The target is a bacterial UmuDC operon-like protein.

Target sequence: MQQCRLYNGDLLVVDSAEKPRHGDIVVASVQGEFTVKRLLLTPRLTLQPMNASWSPIYPDPDELDIFGVVTHIIHRPREMY

Starting minibinder: ESRRPVVVVIRRVEGRIQLILLEPNDESGDPDVFRLIDVVSFDASSPDAREYFRRFLDKNKDKIEDSEAEILYEAFEEALQ

Computed backbone of the complex, before any changes:
């Protein structure tokens, strides 16, 4: 679902020094693609999409490469008028 | 005119800093999938580290606004520690 036009230019700042925790938004690589997802550790390792219209990914721990934790989200003004 | 979402990754790996710019992957239908646009790597202890960071921001100023650069600079300084 692209209803929100989330190309609104949000800027995500990622720090790889942070250890990922349950509920963190992370930049990860799964099957060779970069993705931004919410990391859930319980009850099951899950990459939850930022857009609810898409299905979660349930990666094997050996397949998941977390590049860093999103520490800042900067909302940019919409240019809709 | 319209701004695309961007992700800036600031990583410290084996004594080196990586600055990575990601933008949505237009070949993917998943809005959470990104592709690599730019990467800079340098020694974290380099006396020129801040100049490299500034050049990275300047090179990508069409995607990163000056006000956003301040937040990135703060995150960058944290990574240098």
């Amino acid at each position: 679902m692209q209803q929100c036009r989330l190309y609104n230019g949000d800027l995500l700042v990622v720090d790889s020094a942070e250890k990922p925790r349950h509920g963190d938004i992370v930049v990860a690589s799964v099957q060779g693609e970069f993705t931004v997802k919410r990391l859930l550790l319980t009850p099951r390792l899950t990459l939850q999409p930022m857009n609810a219209s898409w299905s979660p990914i349930y990666p094997d721990p050996d397949e998941l490469d977390i590049f860093g934790v999103v520490t800042h989200i900067i909302h940019r003004p919409r240019e809709m008028y | 005119e319209s701004r695309r979402p961007v992700v800036v990754v600031i990583r410290r790996v084996e004594g080196r800093i990586q600055l990575i710019l990601l933008e949505p992957n237009d070949e993917s239908g998943d809005p959470d999938v990104f592709r690599l646009i730019d990467v800079v790597s340098f020694d974290a202890s380099s006396p020129d580290a801040r100049e490299y960071f500034r050049r990275f921001l300047d090179k990508n100023k069409d995607k990163i606004e000056d006000s956003e650069a301040e937040i990135l600079y703060e995150a960058f300084e944290e990574a240098l520690q």

All structures and binding outcomes here come from computational prediction, not from measurement.

## Step 1: R3H, F34L

According to the prediction, the R3H/F34L variant binds about as well as the starting design, which remains our working design. Binder H3 keeps its backbone hydrogen bond to target G9 and removes a positive charge near target R76. Binder L34 preserves the strand pairing with target F34, so leucine appears tolerable here.

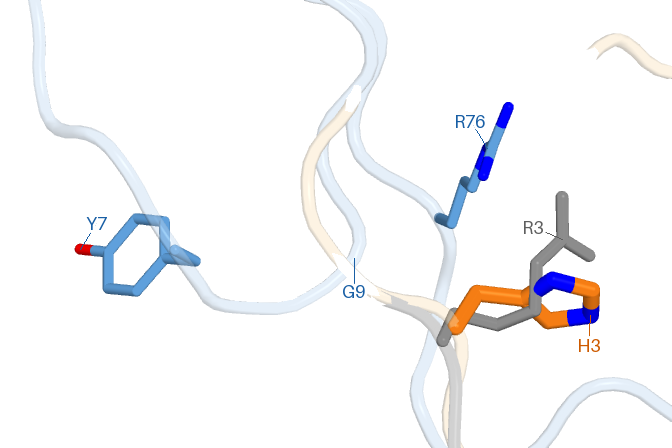
R3H beside target Y7, G9 and R76, with the old side chain gray, the new one orange and target residues blue. Here and below, any dashes link polar atoms that lie close in one sampled model; the description keeps to bonds found in a majority of the models.

## Step 2: R11H, F34L, E65R, E78R

With R11H, F34L, E65R and E78R, predicted association improves, and we carry all four forward. Binder R78, on the second helix, gains a salt bridge to target D15, where glutamate offered a like charge. That is a plausible benefit, though not an isolated one. Binder H11 still meets target S16 and F67, L34 rests against target F34 and T35, and R65 brings a like charge near target R76.

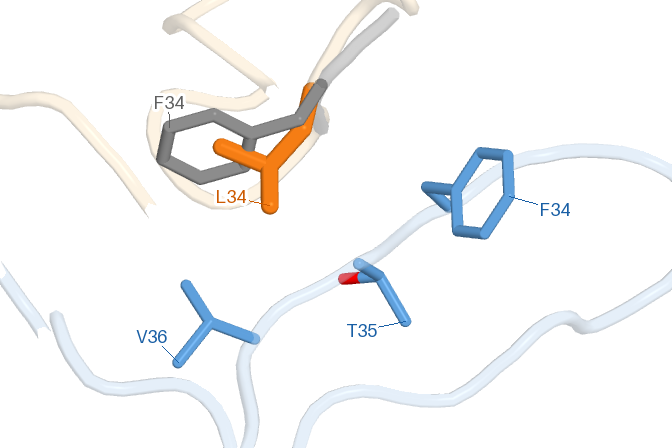
F34L with target F34, T35 and V36.

## Step 3: V6K, P31F, I64Y, E68L

Now V6K, P31F, I64Y and E68L: predicted affinity weakens sharply, so we discard them. Binder positions 6 and 64 lose contact with target L11, and L68 cannot make glutamate's salt bridge to target R76. Binder F31 moves from target W54 to L6 and V36, while neighboring D30 loses its salt bridge to target K37. Any of these could contribute.

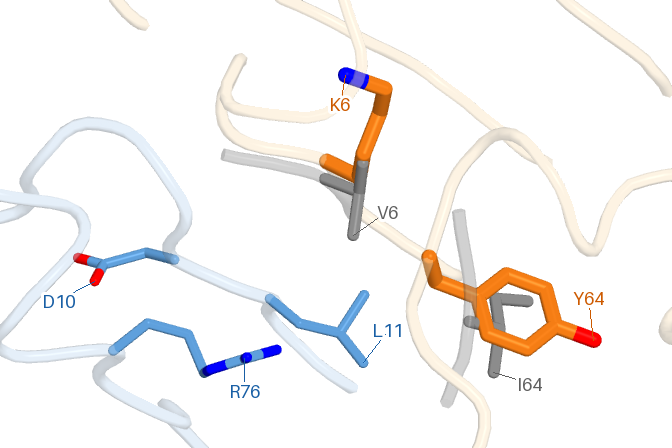
V6K and I64Y near target D10, L11 and R76.

## Step 4: P5A, R65E, E68Q, L72F

The edits P5A, R65E, E68Q and L72F compromise modelled affinity and are dropped. Binder A5 only grazes the target, E65 gains a salt bridge to target R76, and F72 reaches target L11 as well as V13. But neutral Q68 loses both target R76 and I74, suggesting that an acid at 65 may not replace one at 68.

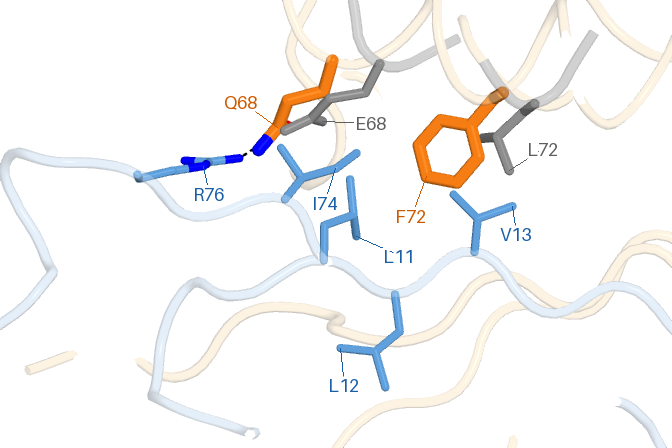
E68Q and L72F with target L11, L12, V13, I74 and R76.

## Step 5: R3K, D30N, E68Q, L72M

The R3K/D30N/E68Q/L72M variant is predicted to bind worse than the working design, which stays. Turning acids into amides removes the salt bridges from binder D30 to target K37 and from binder E68 to target R76, a likely cost. Binder K3 also sits near that positive arginine, and M72 trades target V13 for L11.

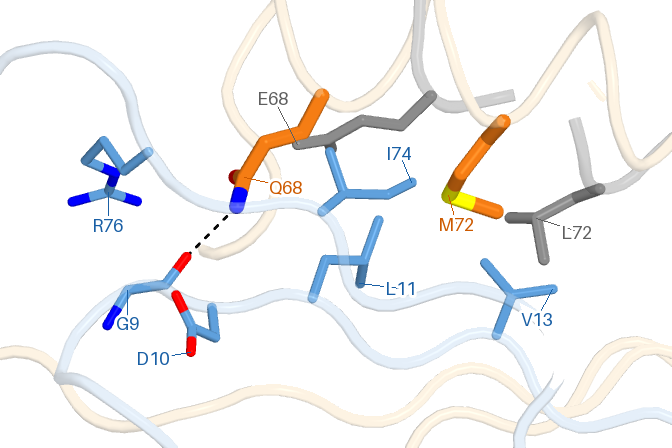
E68Q and L72M among target G9, L11, V13, I74 and R76.

## Step 6: P5F, V8I, H11L, A75H

With P5F, V8I, H11L and A75H, computed association seems to hold, and the working design is unchanged. Binder F5 nestles against target L6, L12 and V36, I8 reaches target V13, and H75 hydrogen-bonds to target T71 and H72. Binder L11 loses target F67. Added contacts need not mean a better design.

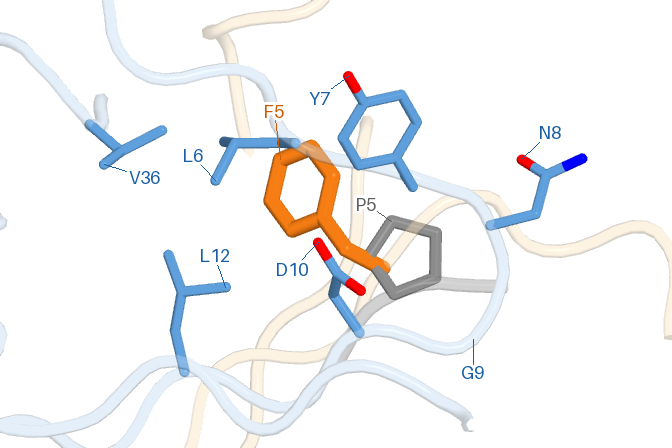
P5F with target L6 through D10, L12 and V36.

## Step 7: L22I, I71L

Next, L22I and I71L: modelled affinity falls steeply, and neither is kept. Binder I22 still touches target F34, while helix residue L71 retains target I74 but loses H72. Binder H11 and I64 also lose target F67 and L11, respectively. These swaps change only branching, so side-chain shape probably matters at one or both positions.

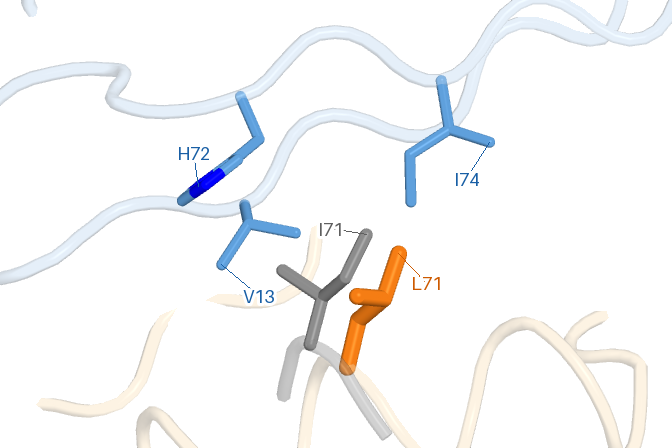
I71L beside target V13, H72 and I74.

## Step 8: Q18S, A75S

The edits Q18S and A75S boost predicted affinity and join the working design. Binder position 18, on the second strand, gives up a marginal contact with target F67. Binder S75 places a small hydroxyl near target V13, D15, T71 and H72 but only brushes them. The contacts do not explain this gain.

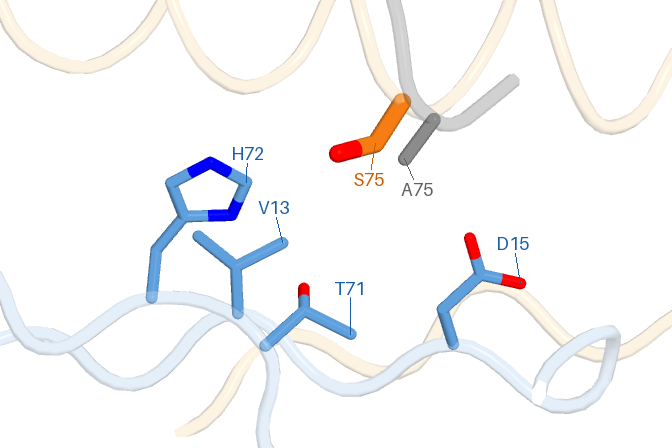
A75S near target V13, D15, T71 and H72.

## Step 9: R4E, V8I, P31I, I64K

According to the prediction, the R4E/V8I/P31I/I64K variant binds worse, so we set it aside. Binder E4 remains peripheral, and I8 gains target L11 as K64 loses it. Binder I31 leaves target W54 for L6, V36 and M50, and D30 loses its salt bridge to target K37. As in step 3, proline may have been holding this loop in shape.

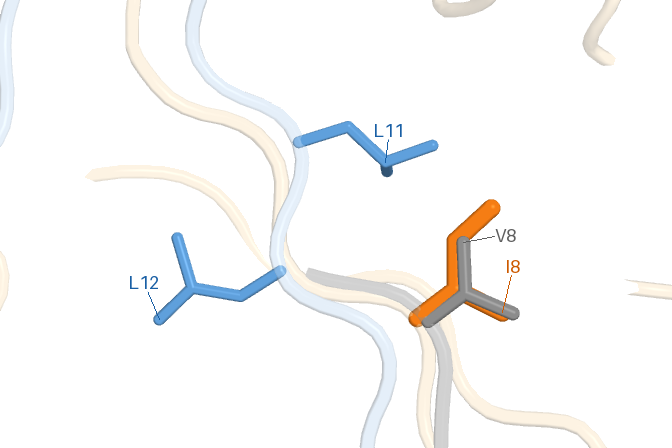
V8I with target L11 and L12.

## Step 10: L22Y, G29F

With L22Y and G29F, modelled association deteriorates, and both are dropped. Binder Y22 keeps the contact with target F34, and F29 now leans on target W54. The contacts offer no explanation, though losing a flexible loop glycine could introduce strain.

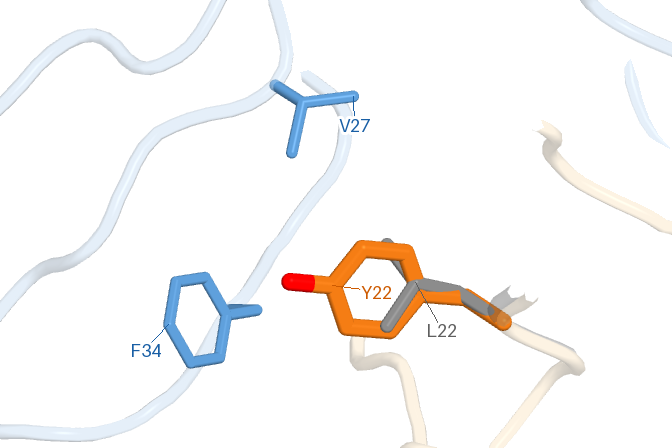
L22Y beside target V27 and F34.

## Step 11: R3S, V9K, I64Y, R78A

Now R3S, V9K, I64Y and R78A: computed affinity weakens greatly, and the working design stands. Binder K9 reaches target S16 and F67 but brings a charge beside hydrophobic target V14, while binder H11 loses its packing against S16 and F67. Binder S3, Y64 and A78 give up target G9's hydrogen bond, L11's contact and D15's salt bridge, respectively. The cost may well be shared.

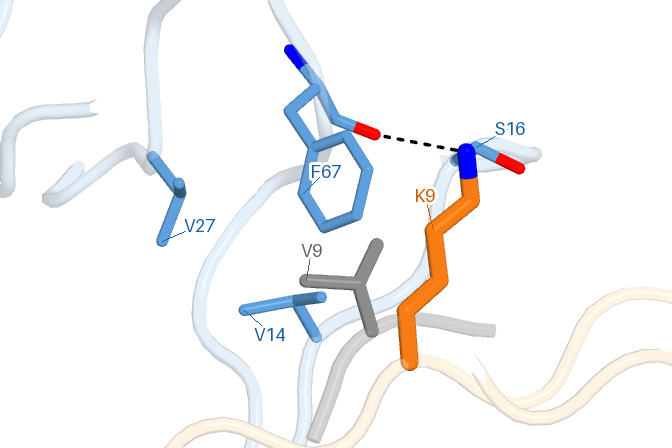
V9K with target V14, S16, V27 and F67.

## Step 12: V6A, H11V

The edits V6A and H11V reduce predicted affinity and are not retained. Both sit on the binder's first strand. A6 keeps its backbone bonds to target D10 and L12 but no longer reaches L11, and V11 loses target F67. Yet H11L lost that contact within a neutral set, so the cause is uncertain.

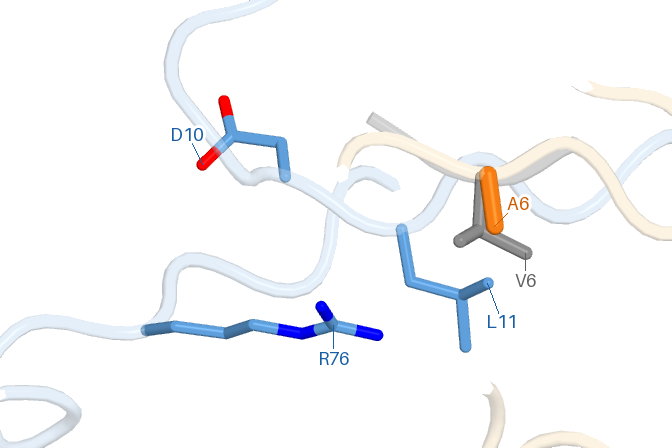
V6A near target D10, L11 and R76.

## Step 13: I10L, L34S

The I10L/L34S variant is predicted to bind far worse, and we discard it. Both binder positions keep their strand hydrogen bonds, but small, polar S34 no longer rests against target F34, and binder D32 loses its bond to target T35. Position 34 may need hydrophobic bulk, although I10L could also disturb the fold.

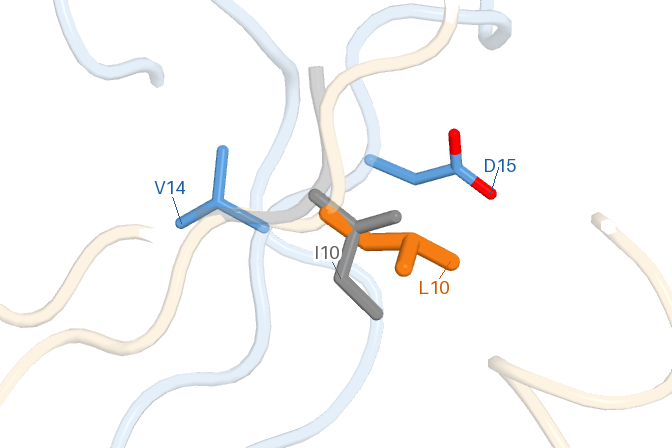
I10L beside target V14 and D15.

## Step 14: V9I, R12K, D30L, K63R

With V9I, R12K, D30L and K63R, modelled association deteriorates severely, so none is kept. Binder I9 adds target V27, while K12 and R63 preserve backbone bonds to target S16 and R76. Binder L30 cannot form a salt bridge with target K37, and D32 loses target M50, making the acidic loop the likeliest source of trouble.

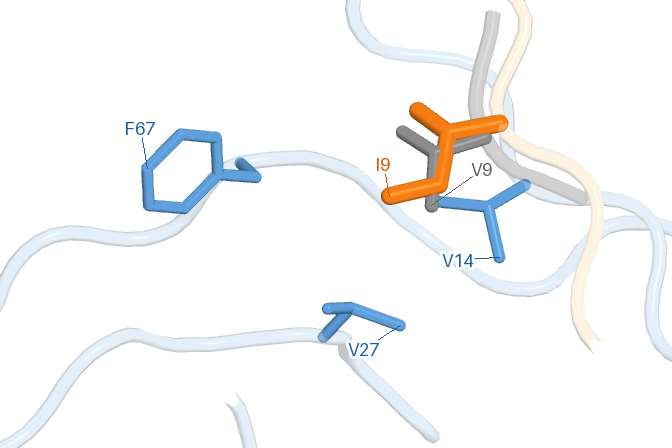
V9I with target V14, V27 and F67.

## Step 15: R3H, V9M, P31R, R65L

Next, R3H, V9M, P31R and R65L: predicted affinity weakens, and we drop them. Binder H3 and L65 engage target R76, and M9 extends to target V27 and F67. Binder R31, however, loses target W54. That may outweigh the additions, again pointing to proline's value in this loop.

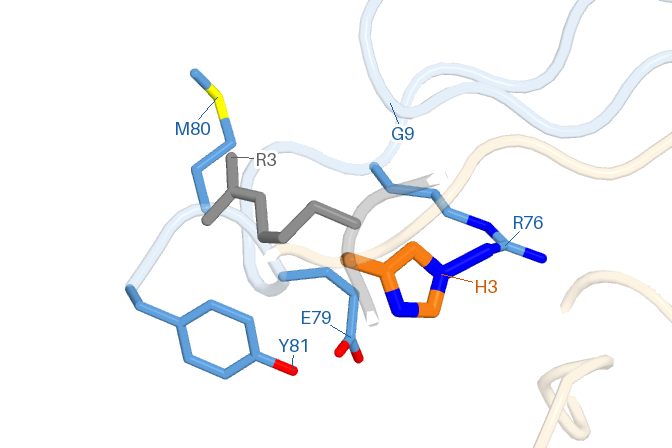
R3H near target G9, R76, E79, M80 and Y81.

## Step 16: I64L, R65K, E68D, R78K

The edits I64L, R65K, E68D and R78K compromise computed affinity and are set aside. Binder K78 bridges to target D15 and E18, while K65 makes no lasting contact. Binder D68 keeps the salt bridge to target R76 but loses I74, and L64 only skims target L11. Conserving charge is apparently not enough; reach and shape may count too.

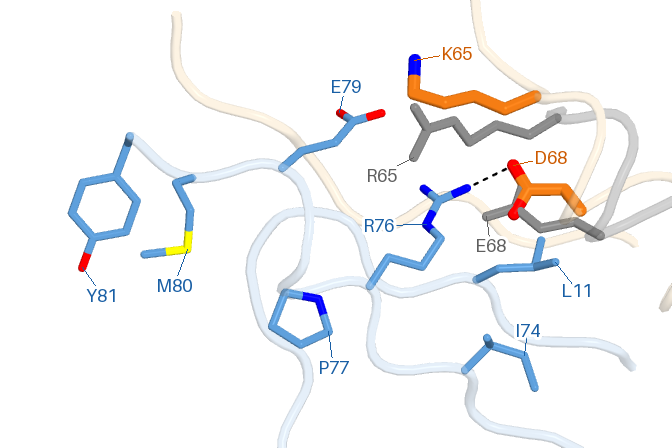
E68D and R65K near target L11, I74 and R76.

## Step 17: P5S, H11F, D32P, R65L

According to the prediction, the P5S/H11F/D32P/R65L variant binds worse, leaving the working design unchanged. Binder S5 hydrogen-bonds along the target's Y7–D10 loop, F11 keeps target S16 and F67, and L65 stays marginal. Binder P32 touches target W54 but abandons aspartate's bonds to target T35, V36, K37 and M50. Proline has neither a charge nor a backbone NH, which probably accounts for the decline.

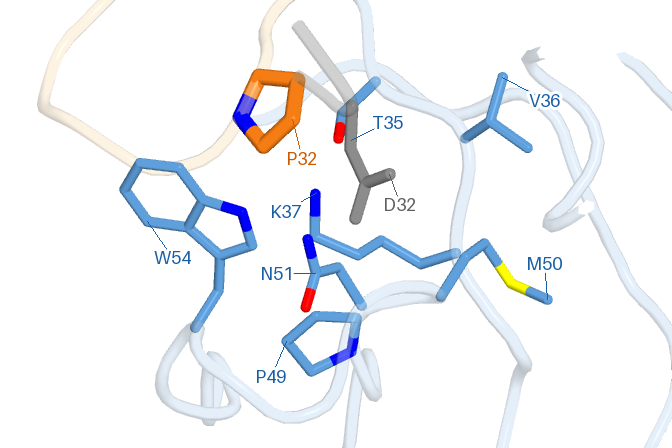
D32P among target T35, V36, K37, M50 and W54.

## Step 18: R3G, V6S, V7A, A79V

With R3G, V6S, V7A and A79V, predicted association improves, and all four enter the working design. Binder S6 and A7 give up packing against target L11 and L12, though S6 keeps its strand pairing. Binder G3 now bonds to the backbone of target L6, binder S2, R4 and P5 gain contacts, and V79 meets target D15. Smaller residues may let the N-terminus settle against the target. Valine at 6 is evidently dispensable here, so its loss alone is a doubtful explanation for steps 3 and 12.

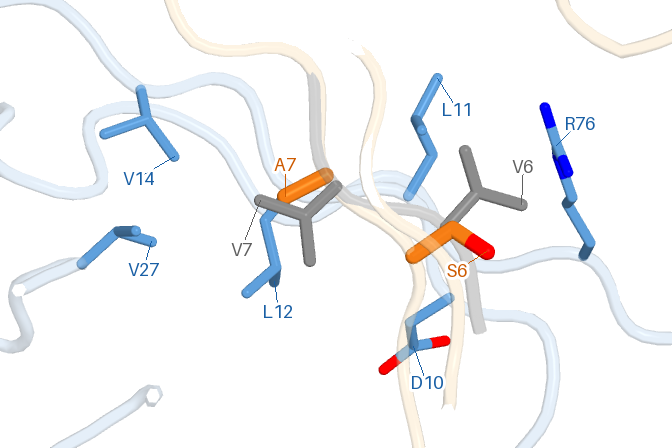
V6S and V7A with target D10, L11, L12, V14 and V27.

## Step 19: E1I, R12Q, L72F, R78Q

Now E1I, R12Q, L72F and R78Q: modelled affinity weakens, and we decline them. Binder Q12 keeps its backbone bond to target S16, but I1 loses target N51 and S53, and F72 scarcely reaches target V13. Neutral Q78 forfeits the salt bridges to target D15 and E18, another hint that this acidic patch suits a positive partner.

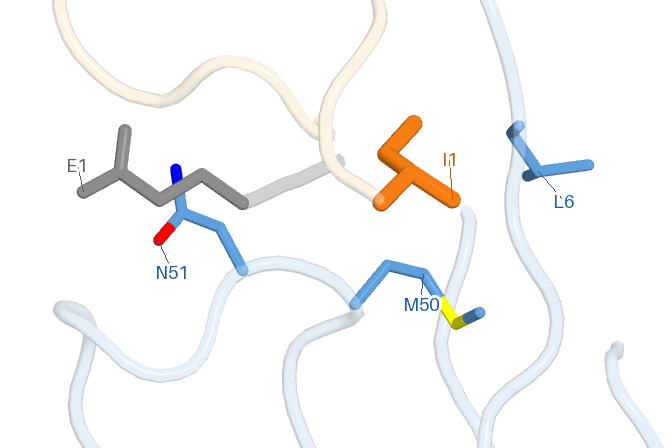
E1I near target L6, M50 and N51, with the old binder laid onto the new pose.

## What the predictions favor

The best design is the one from step 18, predicted to bind far better than the start, with a confidently modelled interface.

Final sequence: ESGRPSAVVIHRVEGRISLILLEPNDESGDPDVLRLIDVVSFDASSPDAREYFRRFLDKNKDKIRDSEAEILYESFERVLQ

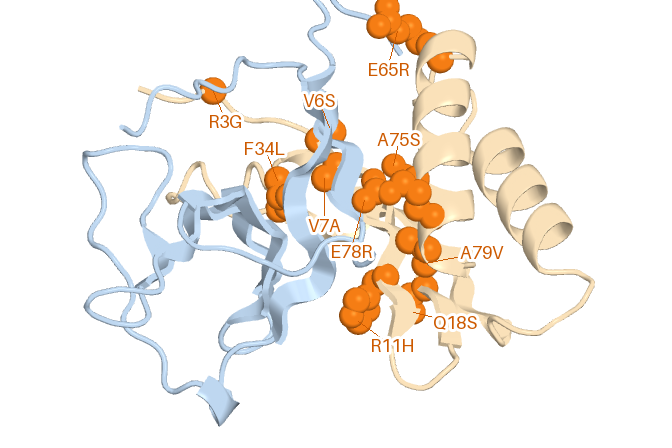
The final complex, with the target pale blue, the binder pale orange and side chains that differ from the start as orange spheres.

Since edits came in groups, individual preferences are inferences. The predictions favor backbone pairing: binder S6, V8 and I10 run along target D10 through S16, while binder D32 and L34 pair with target V36 and F34. Ahead of the first strand, small residues seem to suit the target's L6–D10 loop.

They favor well-fitted hydrophobic side chains: binder V9 against target V14, V27 and F67, L22 against target F34, leucine or phenylalanine at 34 beside target V36, and I71 and L72 over target V13, with I71 also reaching H72 and I74.

They also favor complementary charges: binder D30 and D32 at target K37, with P31 between them against target W54; binder E68, long enough to meet target I74 as well as R76; and binder R78 at target D15 and E18.

They argue against neutralizing these charges, replacing P31, putting lysine at 9 or serine at 34, and assuming that extra bulk or a conservative swap is harmless.